How can one antibody grip both greasy side chains and charged ones that prefer to stay in water? That is the problem posed by this site on an FAD-binding FR-type domain-containing protein from an Actinomycetales bacterium, where exposed hydrophobic residues lie near a polar, largely basic loop. All structures here are computed, and changes in binding reflect a model's assessment of each interface rather than any measurement.

Target: MTVAASLAITARAAGFIARTKVMFARPVVEIGGIVHEFNWLTTHRFVMRPGPQRITVYFKRKESTGAHATTTIDVLPGETVHLVATLEGKGRFSLKMRRDRMDPRTADRAV

Starting antibody Fv: VH: DVKLQESGGGSVKLGGSLKLSCVVSGFTVSNYNMSWVRQTPEKRLELVAVINSVFNFAYYPDNVKGRFTISRDNAENTLYLQMSSLKSEDTALYYCARTIGNYPAMDYWGQGTSVTVSS VL: DIQLTQSPASLAVSLGQRATISCRASQSIDDNGDQNLHWYQHKPGQPPKLLIKYVSELLSGVPARFSGSGSGTDFTLNIHPVEEEDTATYYCQHYSDNGFTFGGGTKLEIK

Predicted complex (target, then binder):
């Protein structure tokens, strides 16, 4: 019995160097070994099994790839985890995660 | 029915300004990388500008950087090239062209508009 | 940056024969298997037409008598058999991170 989980991902490039580098490239996310090409700046939702999942984000031209960044996310049944992948300069993607469900202990943190 | 139609060319004196237009149909201008390419009197082809559809930023080669500005009007489905500080080497037939996806090549071109820069 | 040198500058070929047009890059254009070398046909009074992308991939509607080959620094456009309608100037083109580079063109005439 498996209640589906989701990853909502947005890929962006910030600044002149990064945008020039990916002008003719597409963002790619690999979720548990399955490869998905998607589009810049639009949030894309992928259904996945709950639990820890290895996520790799990179860009792809025709055959060449770059800026690989890997993280593991642990997604609860029925949860959507939001991932923003940002390419700046010449480095790898920076991966920032946010969850729809807020930990009650985290919600009590000072302003 | 992809179609691109340039206009706005003409004769202009050294140091002058001119704005070229490219009206497109059969596609939405904001969904594609768009470019201006010119053919010199010597029949050489030269990139002039590229505007990236997704990030809405422009790339220019060094010989026109700071003098030319590519832009678009999504409501009018039109691409523009604002040219200023014109030089004799800017005399050319100017084409607008569409590039598609991860193909760094131009699959559709307009008929071109002629620019003559004279002293 | 990479310069493209086409040869010959012009050639005249008898109807039904083979036309061979060379494009040489100043340094290898291989990017991890991606070779961004493309060919255009430009007839007077018409816009340029993309014939071949990525060295050898014919665009839809381009006759099979056109072919492209090469790798690294040396690339060739072949037309066989040459027909009357092939009278045009042919350009090779390379993409780099800093834009598009064109060859100087090769004018083909039918004897």
């Amino acid at each position: 019995m498996t209640v589906a989980a989701s990853l909502a991902i947005t890929a962006r490039a910030a600044g002149f160097i990064a945008r020039t580098k990916v002008m003719f490239a597409r963002p790619v996310v690999e979720i548990g070994g399955i490869v998905h090409e998607f589009n810049w700046l639009t949030t894309h939702r992928f259904v996945m099994r709950p639990g820890p999942q290895r996520i790799t984000v990179y860009f792809k031209r025709k055959e060449s790839t770059g800026a690989h960044a890997t993280t593991t996310i642990d997604v609860l049944p029925g949860e959507t985890v939001h991932l923003v992948a940002t390419l700046e300069g010449k480095g790898r993607f920076s991966l920032k995660m946010r969850r729809d469900r807020m930990d009650p202990r985290t919600a009590d943190r000072a302003v | 029915d992809v179609k691109l139609q340039e206009s706005g060319g003409g004769s202009v004196k050294l140091g002058g300004s001119l704005k070229l237009s490219c009206v497109v149909s059969g596609f939405t201008v904001s969904n594609y990388n768009m470019s201006w390419v010119r053919q010199t009197p010597e029949k050489r082809l030269e990139l002039v500008a590229v505007i990236n559809s997704v990030f809405n930023f422009a790339y220019y080669p060094d010989n026109v950087k700071g003098r030319f500005t590519i832009s678009r009007d999504n409501a009018e489905n039109t691409l523009y090239l604002q040219m200023s500080s014109l030089k004799s080497e800017d005399t050319a037939l100017y084409y607008c062209a569409r590039t598609i996806g991860n193909y760094p090549a131009m699959d559709y071109w307009g008929q071109g508009t002629s620019v003559t820069v004279s002293s | 940056d990479i310069q493209l040198t086409q040869s010959p500058a012009s050639l005249a070929v008898s109807l039904g024969q083979r036309a061979t047009i060379s494009c040489r890059a100043s340094q290898s254009i291989d990017d991890n298997g991606d070779q961004n070398l493309h060919w255009y046909q430009h007839k007077p009074g018409q816009p340029p037409k993309l014939l071949i992308k990525y060295v050898s991939e014919l665009l839809s509607g381009v006759p099979a008598r056109f072919s492209g080959s090469g790798s690294g620094t040396d690339f060739t456009l072949n037309i066989h058999p040459v027909e009357e309608e092939d009278t045009a100037t042919y350009y090779c083109q390379h993409y780099s991170d800093n834009g598009f580079t064109f060859g100087g063109g090769t004018k083909l005439e039918i004897k």

Numbering runs sequentially along each chain; antibody residues are marked heavy or light, and all others belong to the target. At the start, heavy CDR-H2 covers a patch including Val22, Trp40 and Leu41, both chains surround Phe24, and light-chain acids meet the loop from Arg61 to Ser64. Each trial is compared with the baseline, the best design so far.

What happens with heavy N102Y and light D31Y together?

Prediction: The modelled interface deteriorates. In the baseline, heavy Asn102 in CDR-H3 grazes Phe24, Arg61 and Lys62, while light Asp31 in CDR-L1 forms a salt bridge with Arg61. Tyrosine cannot supply that charge, but the variant has no reliable pose, and neither substitution can be singled out.

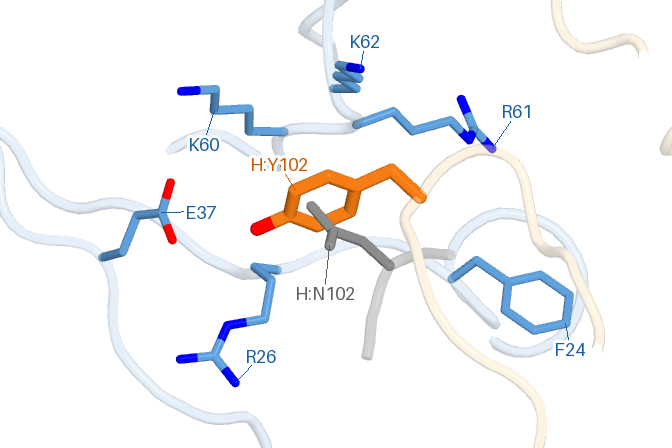
Heavy N102Y near Phe24, Arg26, Arg61 and Lys62, with the old side chain gray, the new one orange and target residues blue. The close-ups each come from a single predicted structure, whose polar contacts are dashed; the text follows the consensus of the predictions, so the two can differ.

How does heavy F55W fare in CDR-H2?

Prediction: The modelled interface holds about level. Tryptophan lies against Ala13, Arg19, Val22, Trp40 and Leu41, just as phenylalanine does, and heavy Asn102 picks up Arg26. The patch seems to accept a larger ring without rewarding it, so the baseline stays.

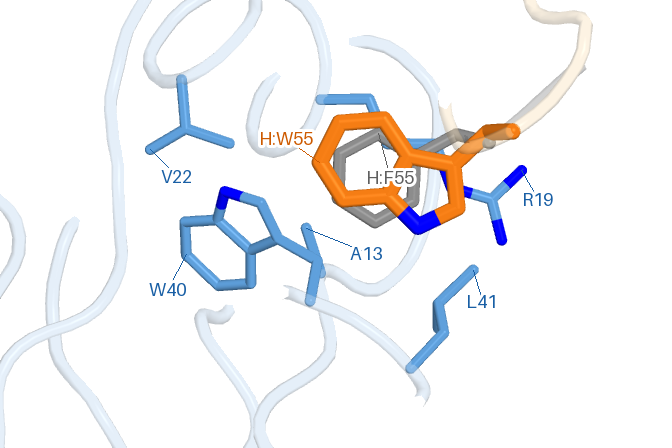
Heavy F55W among Ala13, Arg19, Val22, Trp40 and Leu41.

What about heavy N102L with light D31E?

Prediction: The calculation shows no real preference. Heavy Leu102 replaces glancing contacts with packing against Ala25 and Arg26, and light Glu31, longer but still acidic, preserves the salt bridge to Arg61. The pair is not kept.

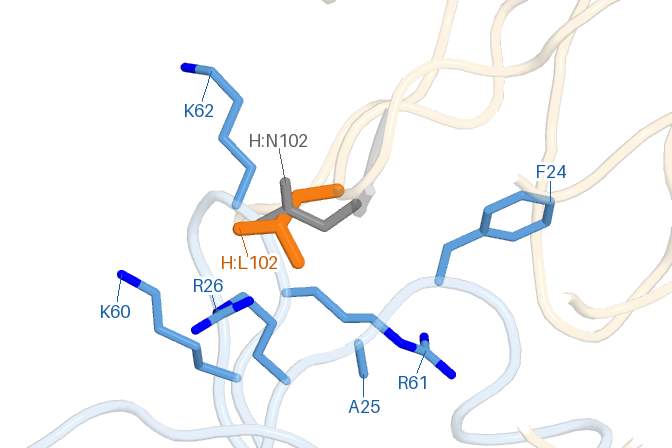
Heavy N102L beside Phe24, Ala25, Arg26 and Arg61.

Suppose heavy F55W is joined by heavy P104R?

Prediction: The combination is disfavored by the calculation. No dependable pose emerges. Since the tryptophan is tolerated alone, suspicion falls on CDR-H3, where heavy Pro104 rests against Phe24. Arginine trades that compact, rigid ring for a flexible charge near an already basic loop.

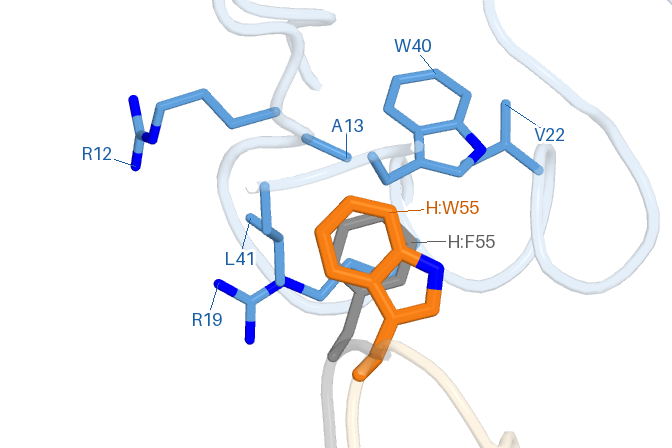
Heavy F55W with Ala13, Arg19, Val22, Trp40 and Leu41.

What does light D97S do in CDR-L3?

Prediction: Little changes in the modelled interface. Aspartate forms a salt bridge with Arg61, whereas serine only brushes Thr20. That bridge appears dispensable, perhaps because light Asp31 also pairs with Arg61. The baseline retains its aspartate.

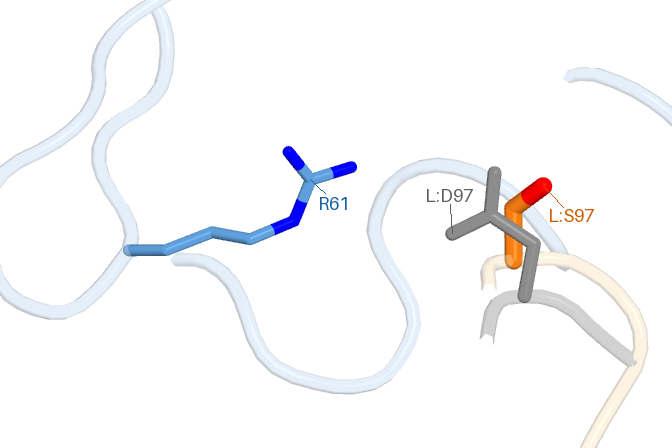
Light D97S and the target's Arg61.

And light D34Y, in CDR-L1?

Prediction: The calculation disfavors it. Light Asp34 hydrogen-bonds to the backbone of Lys62, Glu63 and Ser64, and to the Ser64 side chain. A small carboxylate suits a loop offering several donors close together. Tyrosine probably cannot reproduce that arrangement, though its own placement is uncertain.

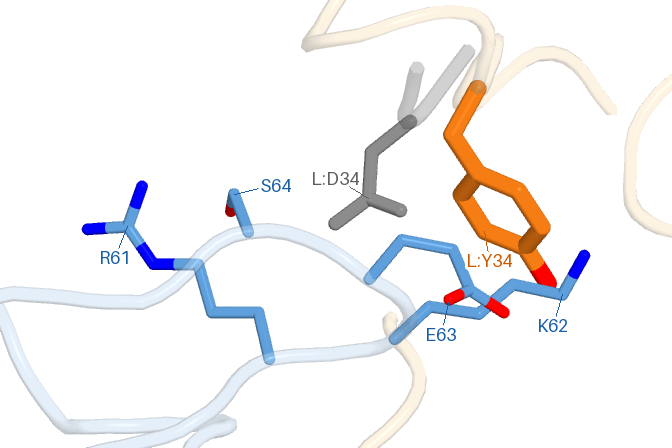
Light D34Y, laid onto the baseline's pose, beside Arg61, Lys62, Glu63 and Ser64.

What follows from heavy F57T and heavy A58V in CDR-H2?

Prediction: The modelled interface is essentially unchanged. Heavy Phe57 packs against Arg19 and Met23; threonine keeps Arg19 and exchanges Met23 for Phe16. Heavy Val58 just reaches Phe16, where alanine has no steady contact. The exchanges may roughly cancel, and neither is adopted.

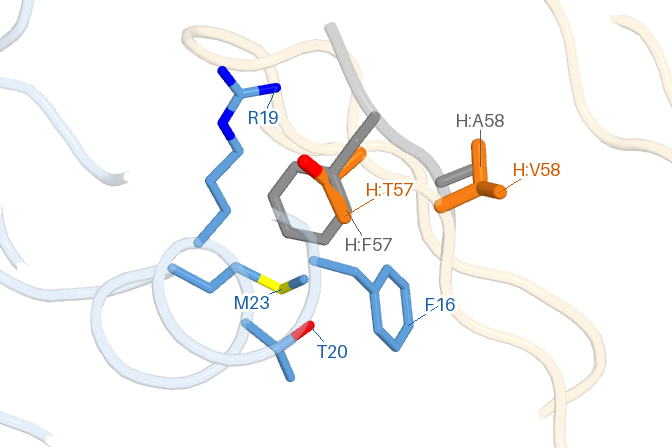
Heavy F57T and A58V near Phe16, Arg19, Thr20 and Met23.

How is heavy F55R received?

Prediction: The modelled interface worsens. The variant cannot be placed with confidence. Arginine would bring positive charge to the hydrophobic patch that phenylalanine covers, right beside Arg19. Given that tryptophan is tolerated, the likely trouble is chemistry more than size.

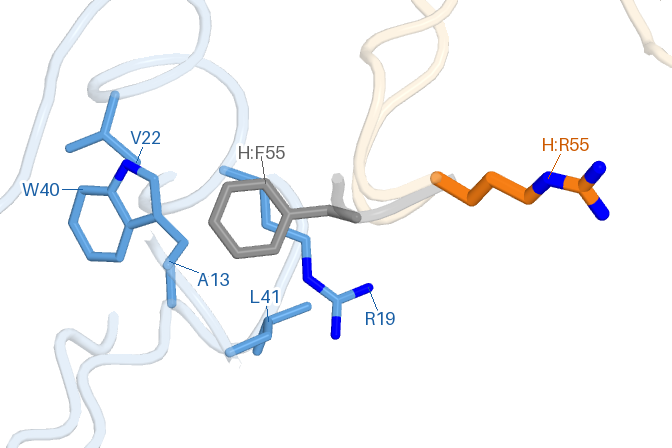
Heavy F55R, laid onto the baseline's pose, among Ala13, Arg19, Val22, Trp40 and Leu41.

What comes of light Y95W in CDR-L3?

Prediction: This substitution is favored by the calculation. Tyrosine packs against Phe24, while tryptophan reaches both Phe24 and Arg61. Its broad ring plausibly links the two regions, since an aromatic face suits both a phenyl ring and an arginine. Light Trp95 enters the baseline.

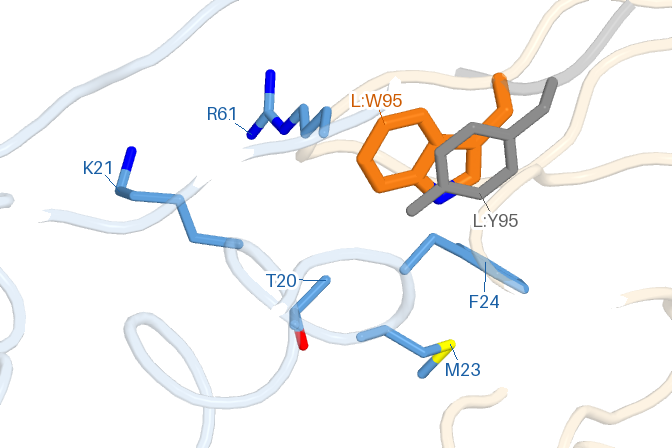
Light Y95W with Thr20, Lys21, Met23, Phe24 and Arg61.

Where does light Y54S, in CDR-L2, take us?

Prediction: The modelled interface deteriorates sharply. Light Tyr54 lies against Lys62, where a ring can support the lysine's hydrocarbon stem and attract its charge. Serine retains a hydroxyl but loses that surface, a likely cause of the decline, although no trustworthy pose is available to confirm it.

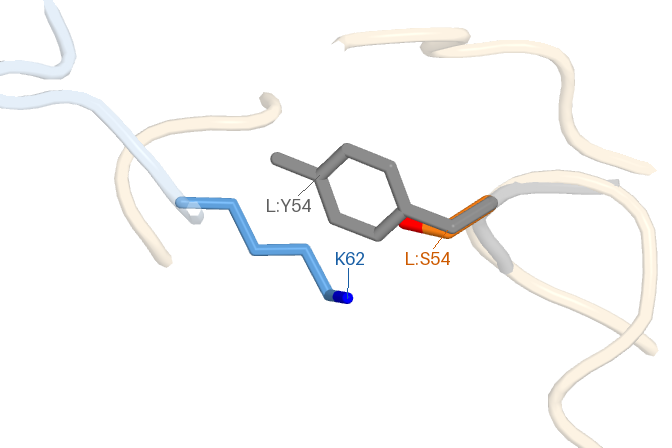
Light Y54S, laid onto the baseline's pose, next to Lys62.

What if we combine heavy Y59G and light F100Y?

Prediction: The pair is strongly disfavored by the calculation. In the baseline, heavy Tyr59 in CDR-H2 skims Met23, and light Phe100 in CDR-L3 presses on Phe24. Glycine may loosen its loop, or the added hydroxyl may be buried without a partner. With the pose unresolved, we cannot tell.

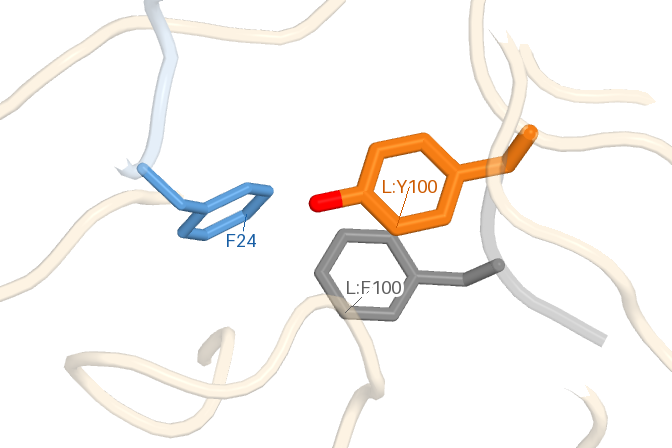
Light F100Y beside Phe24.

How do heavy N102D and light D31I fare together?

Prediction: The modelled interface declines. Heavy Asp102 turns marginal contacts into a salt bridge with Arg26, packing on Arg61 and a hydrogen bond to the Lys62 backbone. But light Ile31 gives up the Arg61 bridge and the baseline's hydrogen bond to Ser64. Backbone bonds from heavy Asn33 to Met23 and light Asp34 to Lys62 also disappear. The losses apparently outweigh the gains.

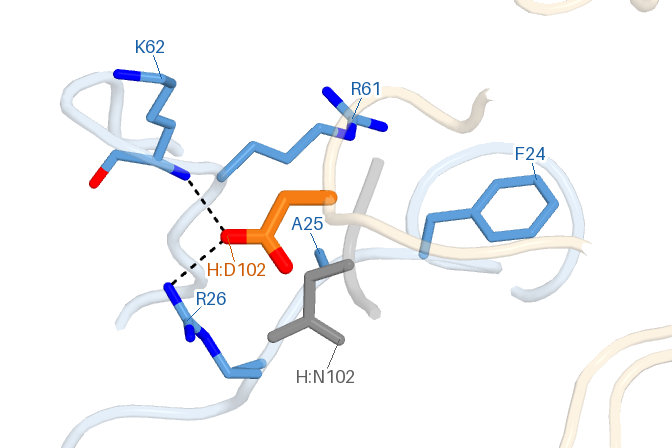
Heavy N102D among Phe24, Ala25, Arg26, Arg61 and Lys62.

What about heavy N102L by itself?

Prediction: It is disfavored by the calculation. Leucine packs against Arg26 and Arg61, where asparagine only grazes Phe24 and Arg26, and further packing appears elsewhere. Yet heavy Asn33 loses its bond to the Met23 backbone, and light Asp34 loses its bond to the Ser64 side chain. Extra packing may be poor compensation. The earlier neutral result with leucine involved light Glu31 and Tyr95, so context may matter.

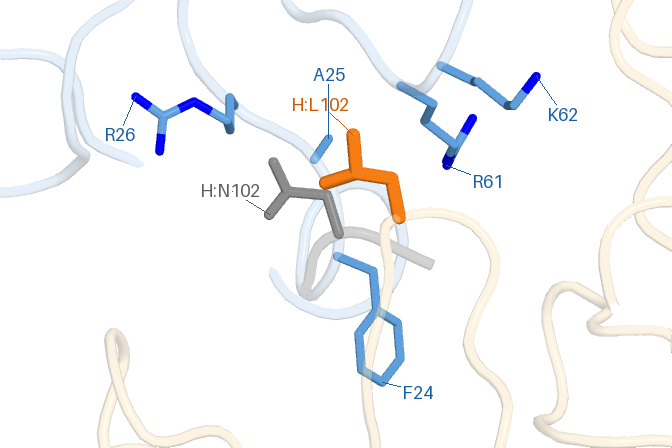
Heavy N102L with Phe24, Ala25, Arg26, Arg61 and Lys62.

What happens with heavy P104V and light N32L?

Prediction: A large deterioration appears in the modelled interface. Valine removes the proline ring that meets Phe24, while leucine puts a greasy group in CDR-L1 where asparagine lightly touches Ser64 and Thr65. Either could be responsible, and the model settles on no convincing pose.

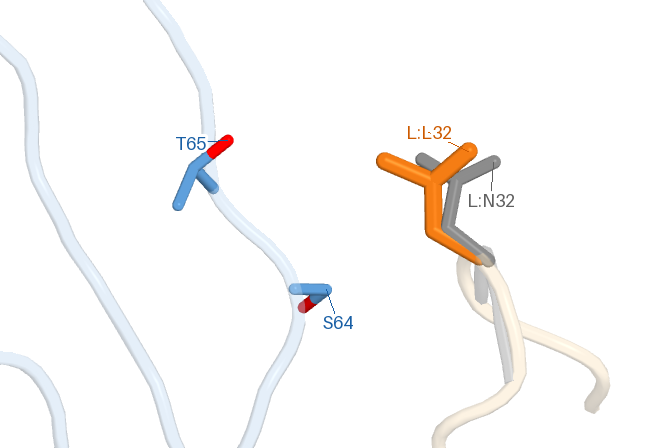
Light N32L, laid onto the baseline's pose, near Ser64 and Thr65.

What do heavy T99F and heavy Y103E do in CDR-H3?

Prediction: The modelled interface improves. Heavy Phe99 packs against Phe24, as threonine does, but offers an aromatic surface. Heavy Glu103, like the tyrosine, scarcely meets Phe24, though its charge may suit the basic surroundings. Heavy Asn102 gains packing on Phe24, while heavy Phe57 loses Met23. The credit cannot be divided, and both substitutions join the baseline.

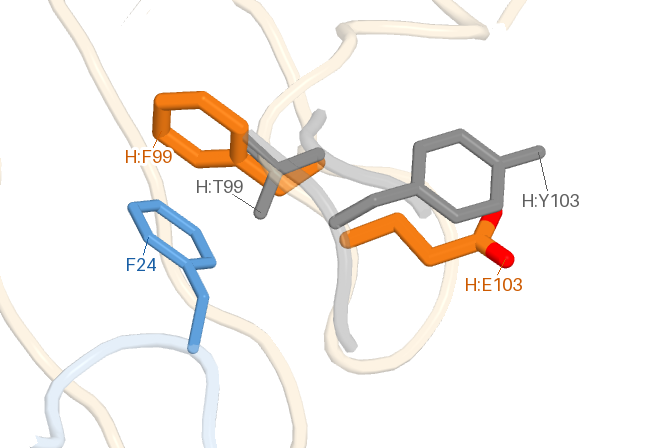
Heavy T99F and Y103E around Phe24.

And heavy A58I together with light D34R?

Prediction: The calculation disfavors this pair by a wide margin. Heavy Ile58 only brushes Phe16, as alanine does in this baseline. Light Arg34 keeps packing on Glu63 but loses the aspartate's hydrogen bonds to the loop. Heavy Glu103 gains a bridge to Lys62, while light Lys53 comes close to that same positive charge. The lost hydrogen bonds are the likelier cause, consistent with the tyrosine result at light position 34.

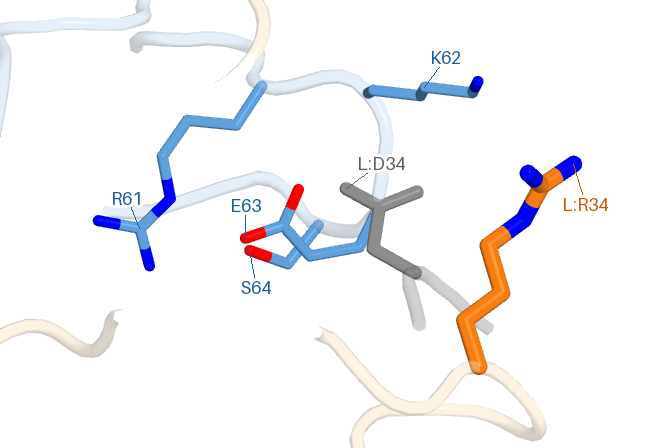
Light D34R facing Arg61, Lys62, Glu63 and Ser64.

The best design overall carries light Y95W, heavy T99F and heavy Y103E. The calculation favors it far above the start, with moderate confidence in its interface.

Final design: VH: DVKLQESGGGSVKLGGSLKLSCVVSGFTVSNYNMSWVRQTPEKRLELVAVINSVFNFAYYPDNVKGRFTISRDNAENTLYLQMSSLKSEDTALYYCARFIGNEPAMDYWGQGTSVTVSS VL: DIQLTQSPASLAVSLGQRATISCRASQSIDDNGDQNLHWYQHKPGQPPKLLIKYVSELLSGVPARFSGSGSGTDFTLNIHPVEEEDTATYYCQHWSDNGFTFGGGTKLEIK

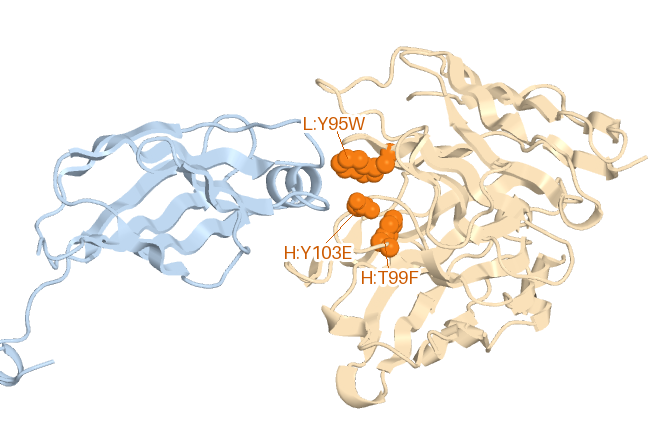
The final complex, with the target pale blue, the antibody pale orange and side chains that differ from the start as orange spheres.

So what does this target want? The predictions favor a ring-rich enclosure for Phe24, made of light Trp95 and Phe100 with heavy Phe99 and Pro104, although only the tryptophan's benefit is isolated. They favor an aromatic at heavy 55 for the Trp40 and Leu41 patch, and tyrosine at light 54 against Lys62. For the basic loop, they favor aspartate at light 34 to hold the backbone and, less certainly, an acid at light 31 for Arg61. Light 97 and heavy 57 and 58 appear to allow some freedom.

The predictions argue against positive charge at heavy 55, bulky replacements for light Asp34 and stripping the ring from light Tyr54. Paired trials also suggest caution about replacing heavy Pro104. At heavy 102, they favor keeping asparagine: new contacts seem to be worth little when established hydrogen bonds are lost along the way.